# A nanobody against a Pythium leucine-rich repeat protein

The binder covers a patch of loops on a leucine-rich repeat-containing N-terminal plant-type domain-containing protein from Pythium. The patch has polar and charged residues along one side and aliphatic and aromatic side chains along the other. All structures and outcomes here are computed, and none has been measured.

Target: MATRSALVVATVIALSVANAAQATSRSELGALKLLFWATEGAQWANTWDVQRPEADPCIENWYGIRCDDDGHIISIRLPRNNLIGYIPVEFPRPALSYLRELDLSSNFLTGAVPASISRLTSLRVLRLDNNWFIGKLPSSLSQLSDLEYLYVR

Starting nanobody (VHH): QVQLVESGGGLVQAGASLRLSCAASGSLLSAVKNRMGWYRQAPGKQRELVAAIQSDAIPTNYADSVKGRFTISRDRAKNMVYLQMNSLKPEDTAVYYCNFKVFRGGKLRGSWGQGTQVTVSS

Numbering is sequential along each chain, not an antibody scheme. Every edit is to the binder, and each design is built from and compared with the running best, initially the starting nanobody.

## Where CDR2 and CDR3 meet the target

The first design is N61F/L108A. In CDR2, N61 lies against target R80 and hydrogen-bonds to the backbone of N81 and N82. In CDR3, L108 rests on target I84, T110 and W132. Predicted affinity decreases sharply, and the binder cannot be placed reliably. Phenylalanine lacks hydrogen-bonding groups and alanine covers less surface than leucine, so either edit could be responsible.

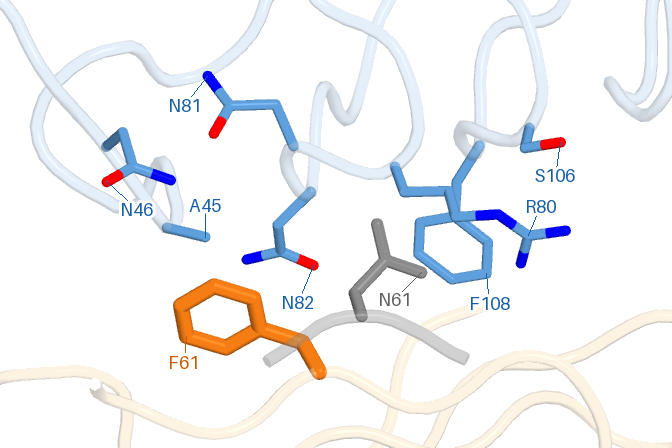
N61F near target R80, N81 and N82, with the old side chain gray, the new one orange and target residues blue. Dashes in these pictures mark polar contacts in a single prediction; some don't hold up in repeat predictions, and the text doesn't count them.

A52K/L108P changes the same leucine along with CDR2's A52, which grazes target N82 and F108. The result is a large decrease in predicted affinity, with an uncertain pose. Lysine may crowd the interface, while proline may distort CDR3.

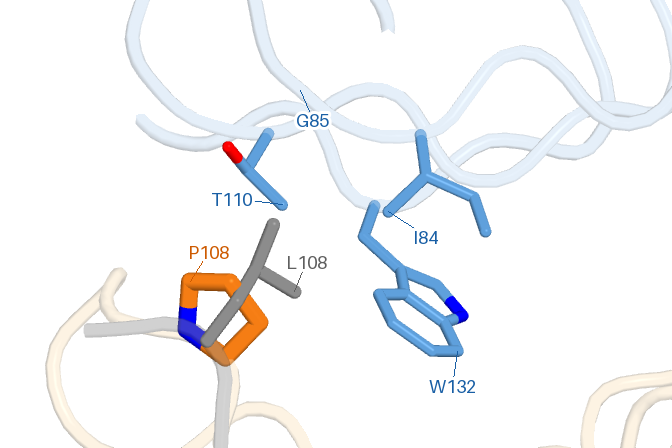
L108P laid onto the earlier pose, with target I84, T110 and W132.

P59H/N61Y alters two CDR2 residues: P59, which touches target S106, and N61, the partner of the target's R80–N82 loop. Predicted affinity decreases, and no dependable pose emerges. Tyrosine may be too bulky for that loop, though histidine could share the blame.

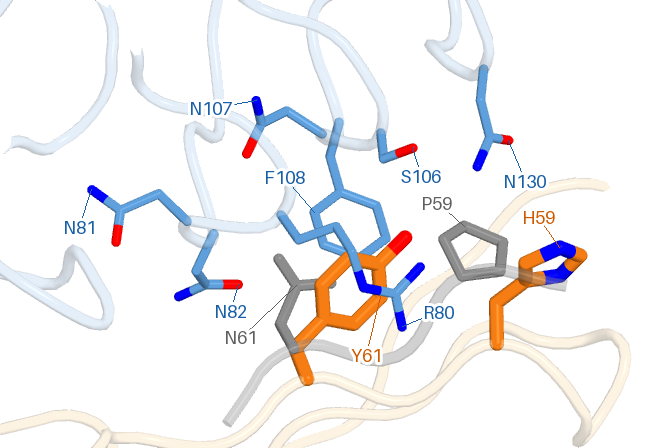
N61Y and P59H beside target R80, N82, S106 and F108.

## Around target I84, F108 and W132

R35V/K101R comes next. In CDR1, R35 hydrogen-bonds to target N82 and lies across I84, F108 and W132. In CDR3, K101 forms a salt bridge with target E40. Predicted affinity increases greatly, and this design becomes the running best.

V35 keeps the contacts with target F108 and W132, while R101 retains the salt bridge and also reaches target I84. Elsewhere, CDR2 gains packing, while CDR3 and framework D64 lose some. Valine probably suits this hydrophobic surface better than a partly buried charge does, but the two edits cannot be credited separately.

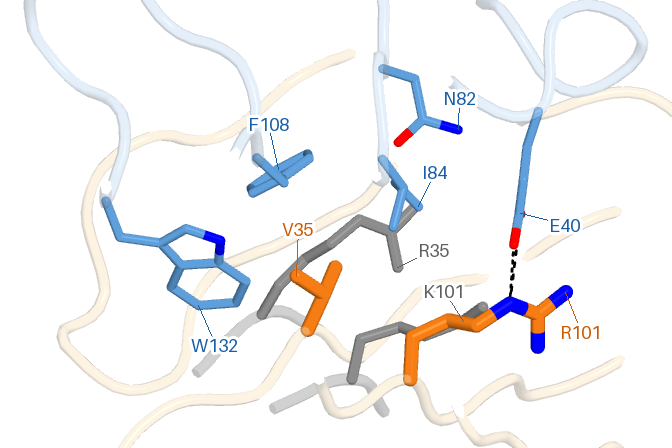
R35V and K101R with target E40, N82, I84, F108 and W132.

In V35F/A52S, both original residues touch target F108, and V35 also meets W132. A steep decrease in predicted affinity follows, without a trustworthy pose. The space may be too tight for phenylalanine, or serine's hydroxyl may lack a partner.

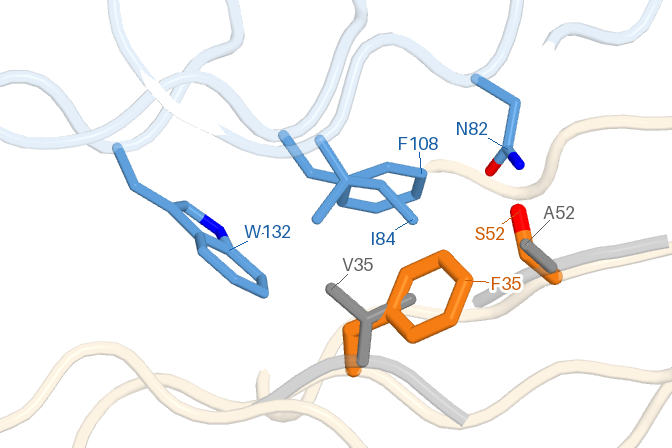
V35F and A52S near target I84, F108 and W132.

P59W/L108W introduces two tryptophans. At this stage P59 contacts target S106 and F108, and L108 contacts target E40 and I84. Predicted affinity increases, so both edits are carried forward.

W59 spreads over target S106, N107, F108, N130 and N131, and hydrogen-bonds to the N107 backbone. W108 covers target I84, F108, T110 and W132. The broad indole rings plausibly bury surface that the smaller side chains leave exposed.

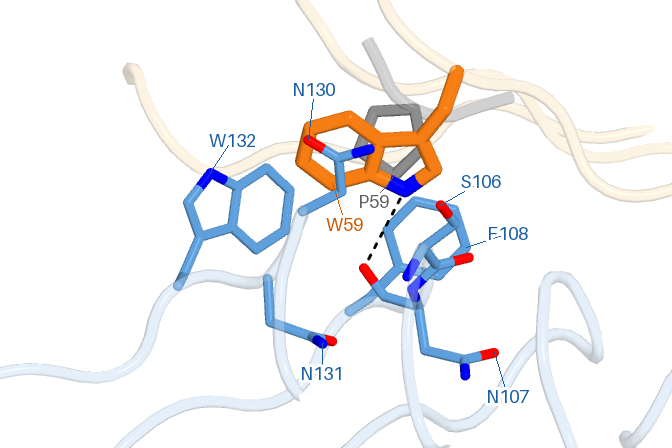
P59W among target S106, N107, F108, N130 and N131.

K33G/W108E replaces CDR1's K33, which leans on target W132, and the tryptophan spanning target I84, F108, T110 and W132. Predicted affinity decreases heavily, leaving the binding mode unresolved. A carboxylate is likely a poor match for this mostly nonpolar patch, and glycine offers no side chain to pack.

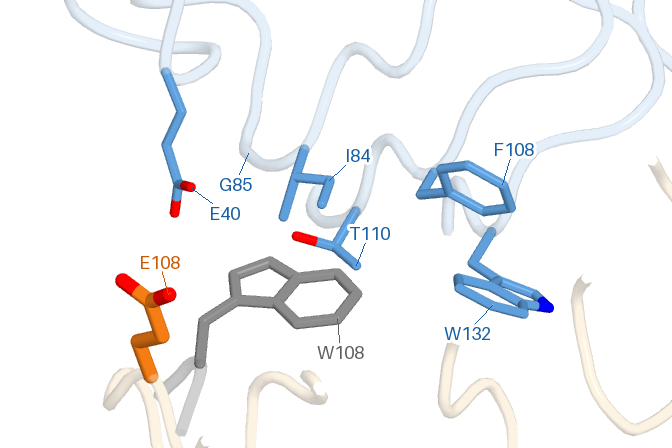
W108E laid onto the earlier pose, with target I84, F108, T110 and W132.

## CDR2 and the target's R80–N82 loop

Q54F/N61Y again changes CDR2. Q54 touches target W132. N61 contacts target R80 and F108 and hydrogen-bonds to the backbone of N81, N82 and S106. There is a large decrease in predicted affinity. The binder adopts a different pose, with F54 on target Y86 and T110 and Y61 on target A112. This shift suggests that the original arrangement cannot accommodate one or both rings.

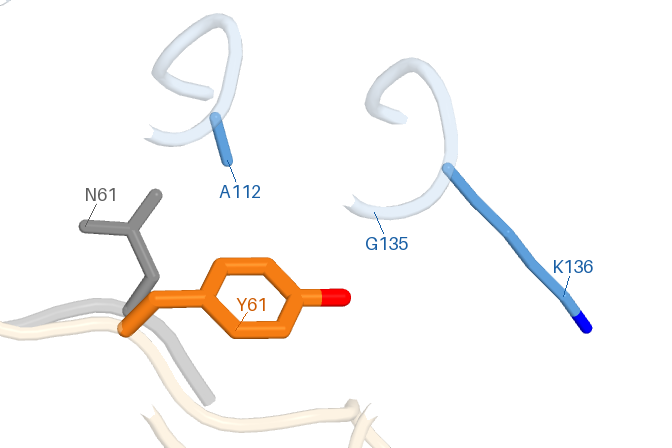
N61Y with the old binder laid onto the new pose, showing target A112, G135 and K136.

N34D/N61S edits the same CDR2 asparagine and CDR1's N34, which only brushes target W132. With this pair predicted affinity increases, giving a new running best.

S61 hydrogen-bonds to the backbone of target R80 and N82 and sits against R80 and N81, while D34 remains peripheral. Framework L49 gains contact with target W44, and framework D64 gains packing and a backbone hydrogen bond with target N46. Binder A52 loses target F108, and binder Q54 loses target W132. The compact serine may let the framework settle closer, although a contribution from D34 cannot be excluded.

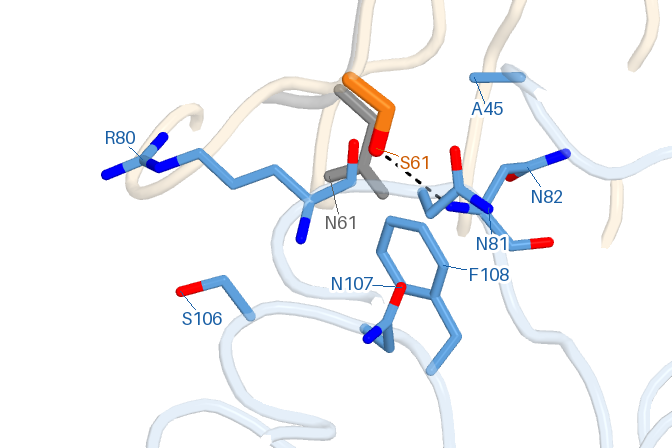
N61S beside target R80, N81 and N82.

## Across the interface, from target E40 to N130

V35N/R101E changes the valine on target F108 and the arginine that pairs with target E40 and touches I84. Predicted affinity decreases by a wide margin, and the modelled placement is unreliable. Glutamate would be expected to repel target E40, while asparagine brings a polar amide to an aromatic surface.

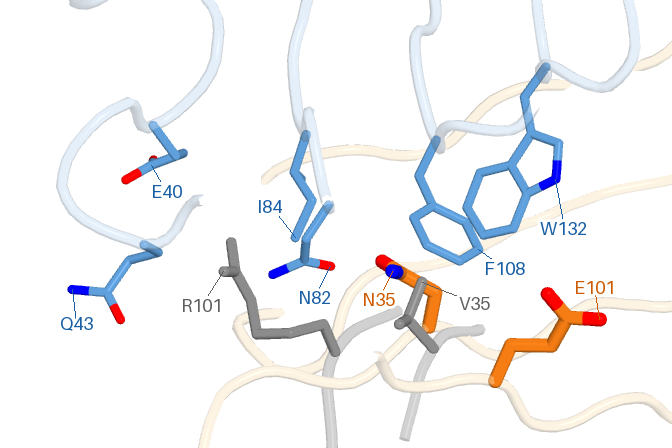
V35N and R101E with target E40, I84 and F108.

W59H/F103T shrinks two aromatic residues. W59 now covers target S106, F108 and N130 and hydrogen-bonds to the S106 backbone, while CDR3's F103 touches target T110. The decrease in predicted affinity is large. H59 keeps only the contact with target N130, and T103 meets target W132 instead of T110. Reduced coverage at position 59 is a plausible cause, though it is not tested alone.

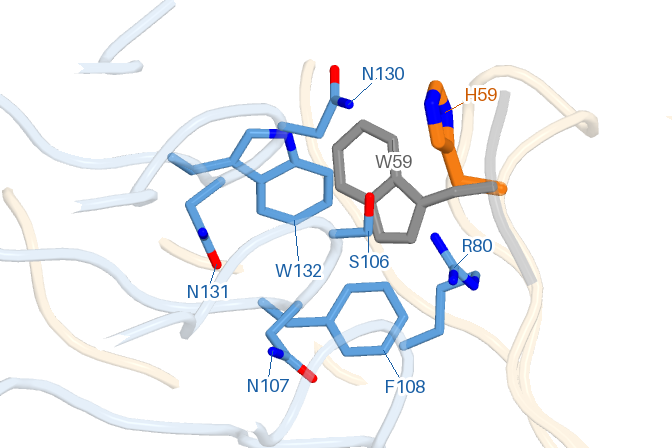
W59H near target S106, F108 and N130.

S61R/W108D puts charges in place of the serine on the target's R80–N82 loop and the tryptophan over target I84, F108, T110 and W132. Predicted affinity decreases steeply, with no credible pose. Arginine may crowd the loop and repel target R80, and aspartate probably cannot replace the ring's packing.

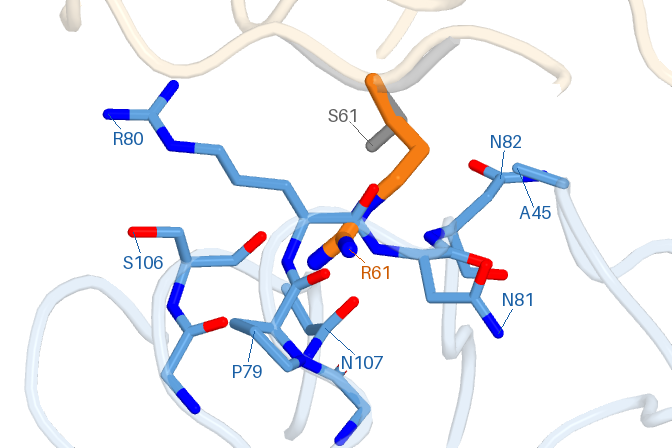
S61R laid onto the earlier pose, with target R80, N81 and N82.

V35F/T60A edits the valine on target F108 and CDR2's T60, which has only a glancing contact with target R80. Again predicted affinity decreases greatly. Yet F35 touches target I84, F108 and W132, and A60 still skims target R80, so the contacts do not explain the result. Crowding is possible, since both designs containing F35 fare poorly, but each includes a second edit.

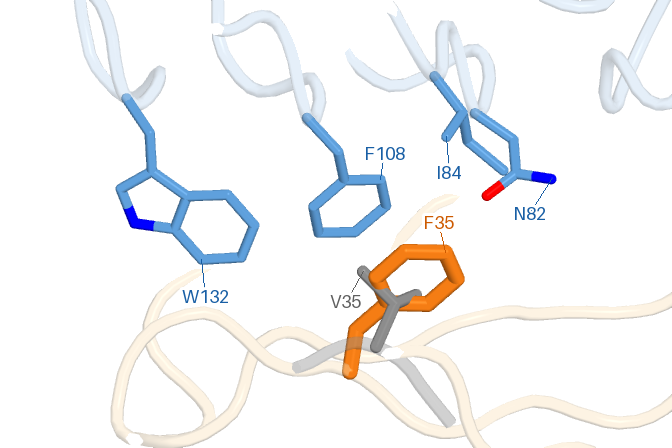
V35F with target I84, F108 and W132.

Q54V/R101E replaces Q54, now resting on target F108, and the arginine paired with target E40. The outcome is a major decrease in predicted affinity and an ill-defined pose. Both designs containing E101 fare this way, consistent with charge repulsion, so the effect of V54 remains unclear.

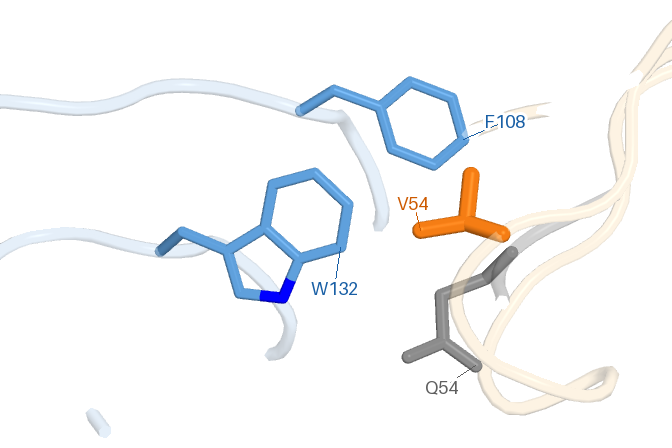
Q54V laid onto the earlier pose, with target F108 and W132.

K33P/W108P substitutes proline for two residues that touch target W132, with the binder's tryptophan also covering target I84, F108 and T110. Predicted affinity decreases drastically, and no pose can be trusted. The prolines probably sacrifice packing and may also bend CDR1 and CDR3 out of shape.

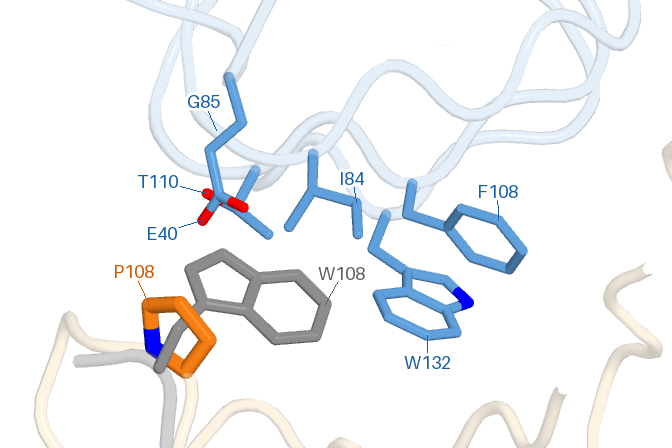
W108P near target I84, F108, T110 and W132.

## The whole interface

The best design overall carries N34D/R35V/P59W/N61S/K101R/L108W. Its predicted affinity is far higher than that of the starting nanobody, and its interface is modelled with confidence.

Final nanobody: QVQLVESGGGLVQAGASLRLSCAASGSLLSAVKDVMGWYRQAPGKQRELVAAIQSDAIWTSYADSVKGRFTISRDRAKNMVYLQMNSLKPEDTAVYYCNFRVFRGGKWRGSWGQGTQVTVSS

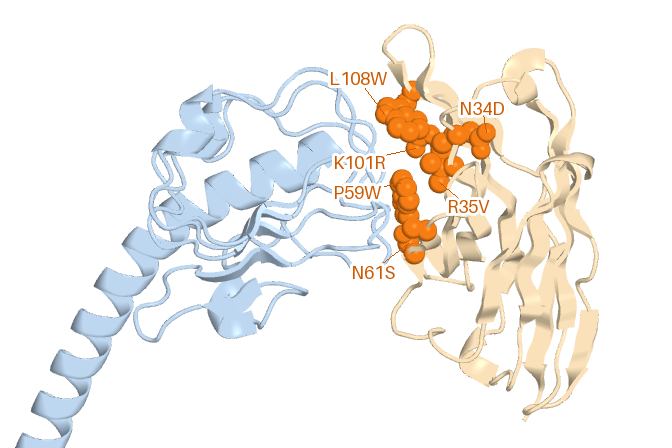
The final complex, with the target pale blue, the binder pale orange and side chains that differ from the start shown as orange spheres.

Because the edits come in pairs, preferences at single positions are inferences. The predictions favor broad aromatic coverage: tryptophan at binder 108 over target I84, F108, T110 and W132, and tryptophan at binder 59 over target S106, F108 and N130. They favor a compact hydrophobic residue such as valine at binder 35, a small hydrogen-bonding residue such as serine at binder 61, and a positive residue such as arginine at binder 101, facing target E40. Binder K33, Q54 and F103 add packing, while framework Y39, L49 and D64 engage target Q43–N46 and N82.

The predictions argue against bulky residues at binder 61, phenylalanine or asparagine at 35, histidine at 59, a negative charge at 101, and alanine, proline or an acidic residue at 108.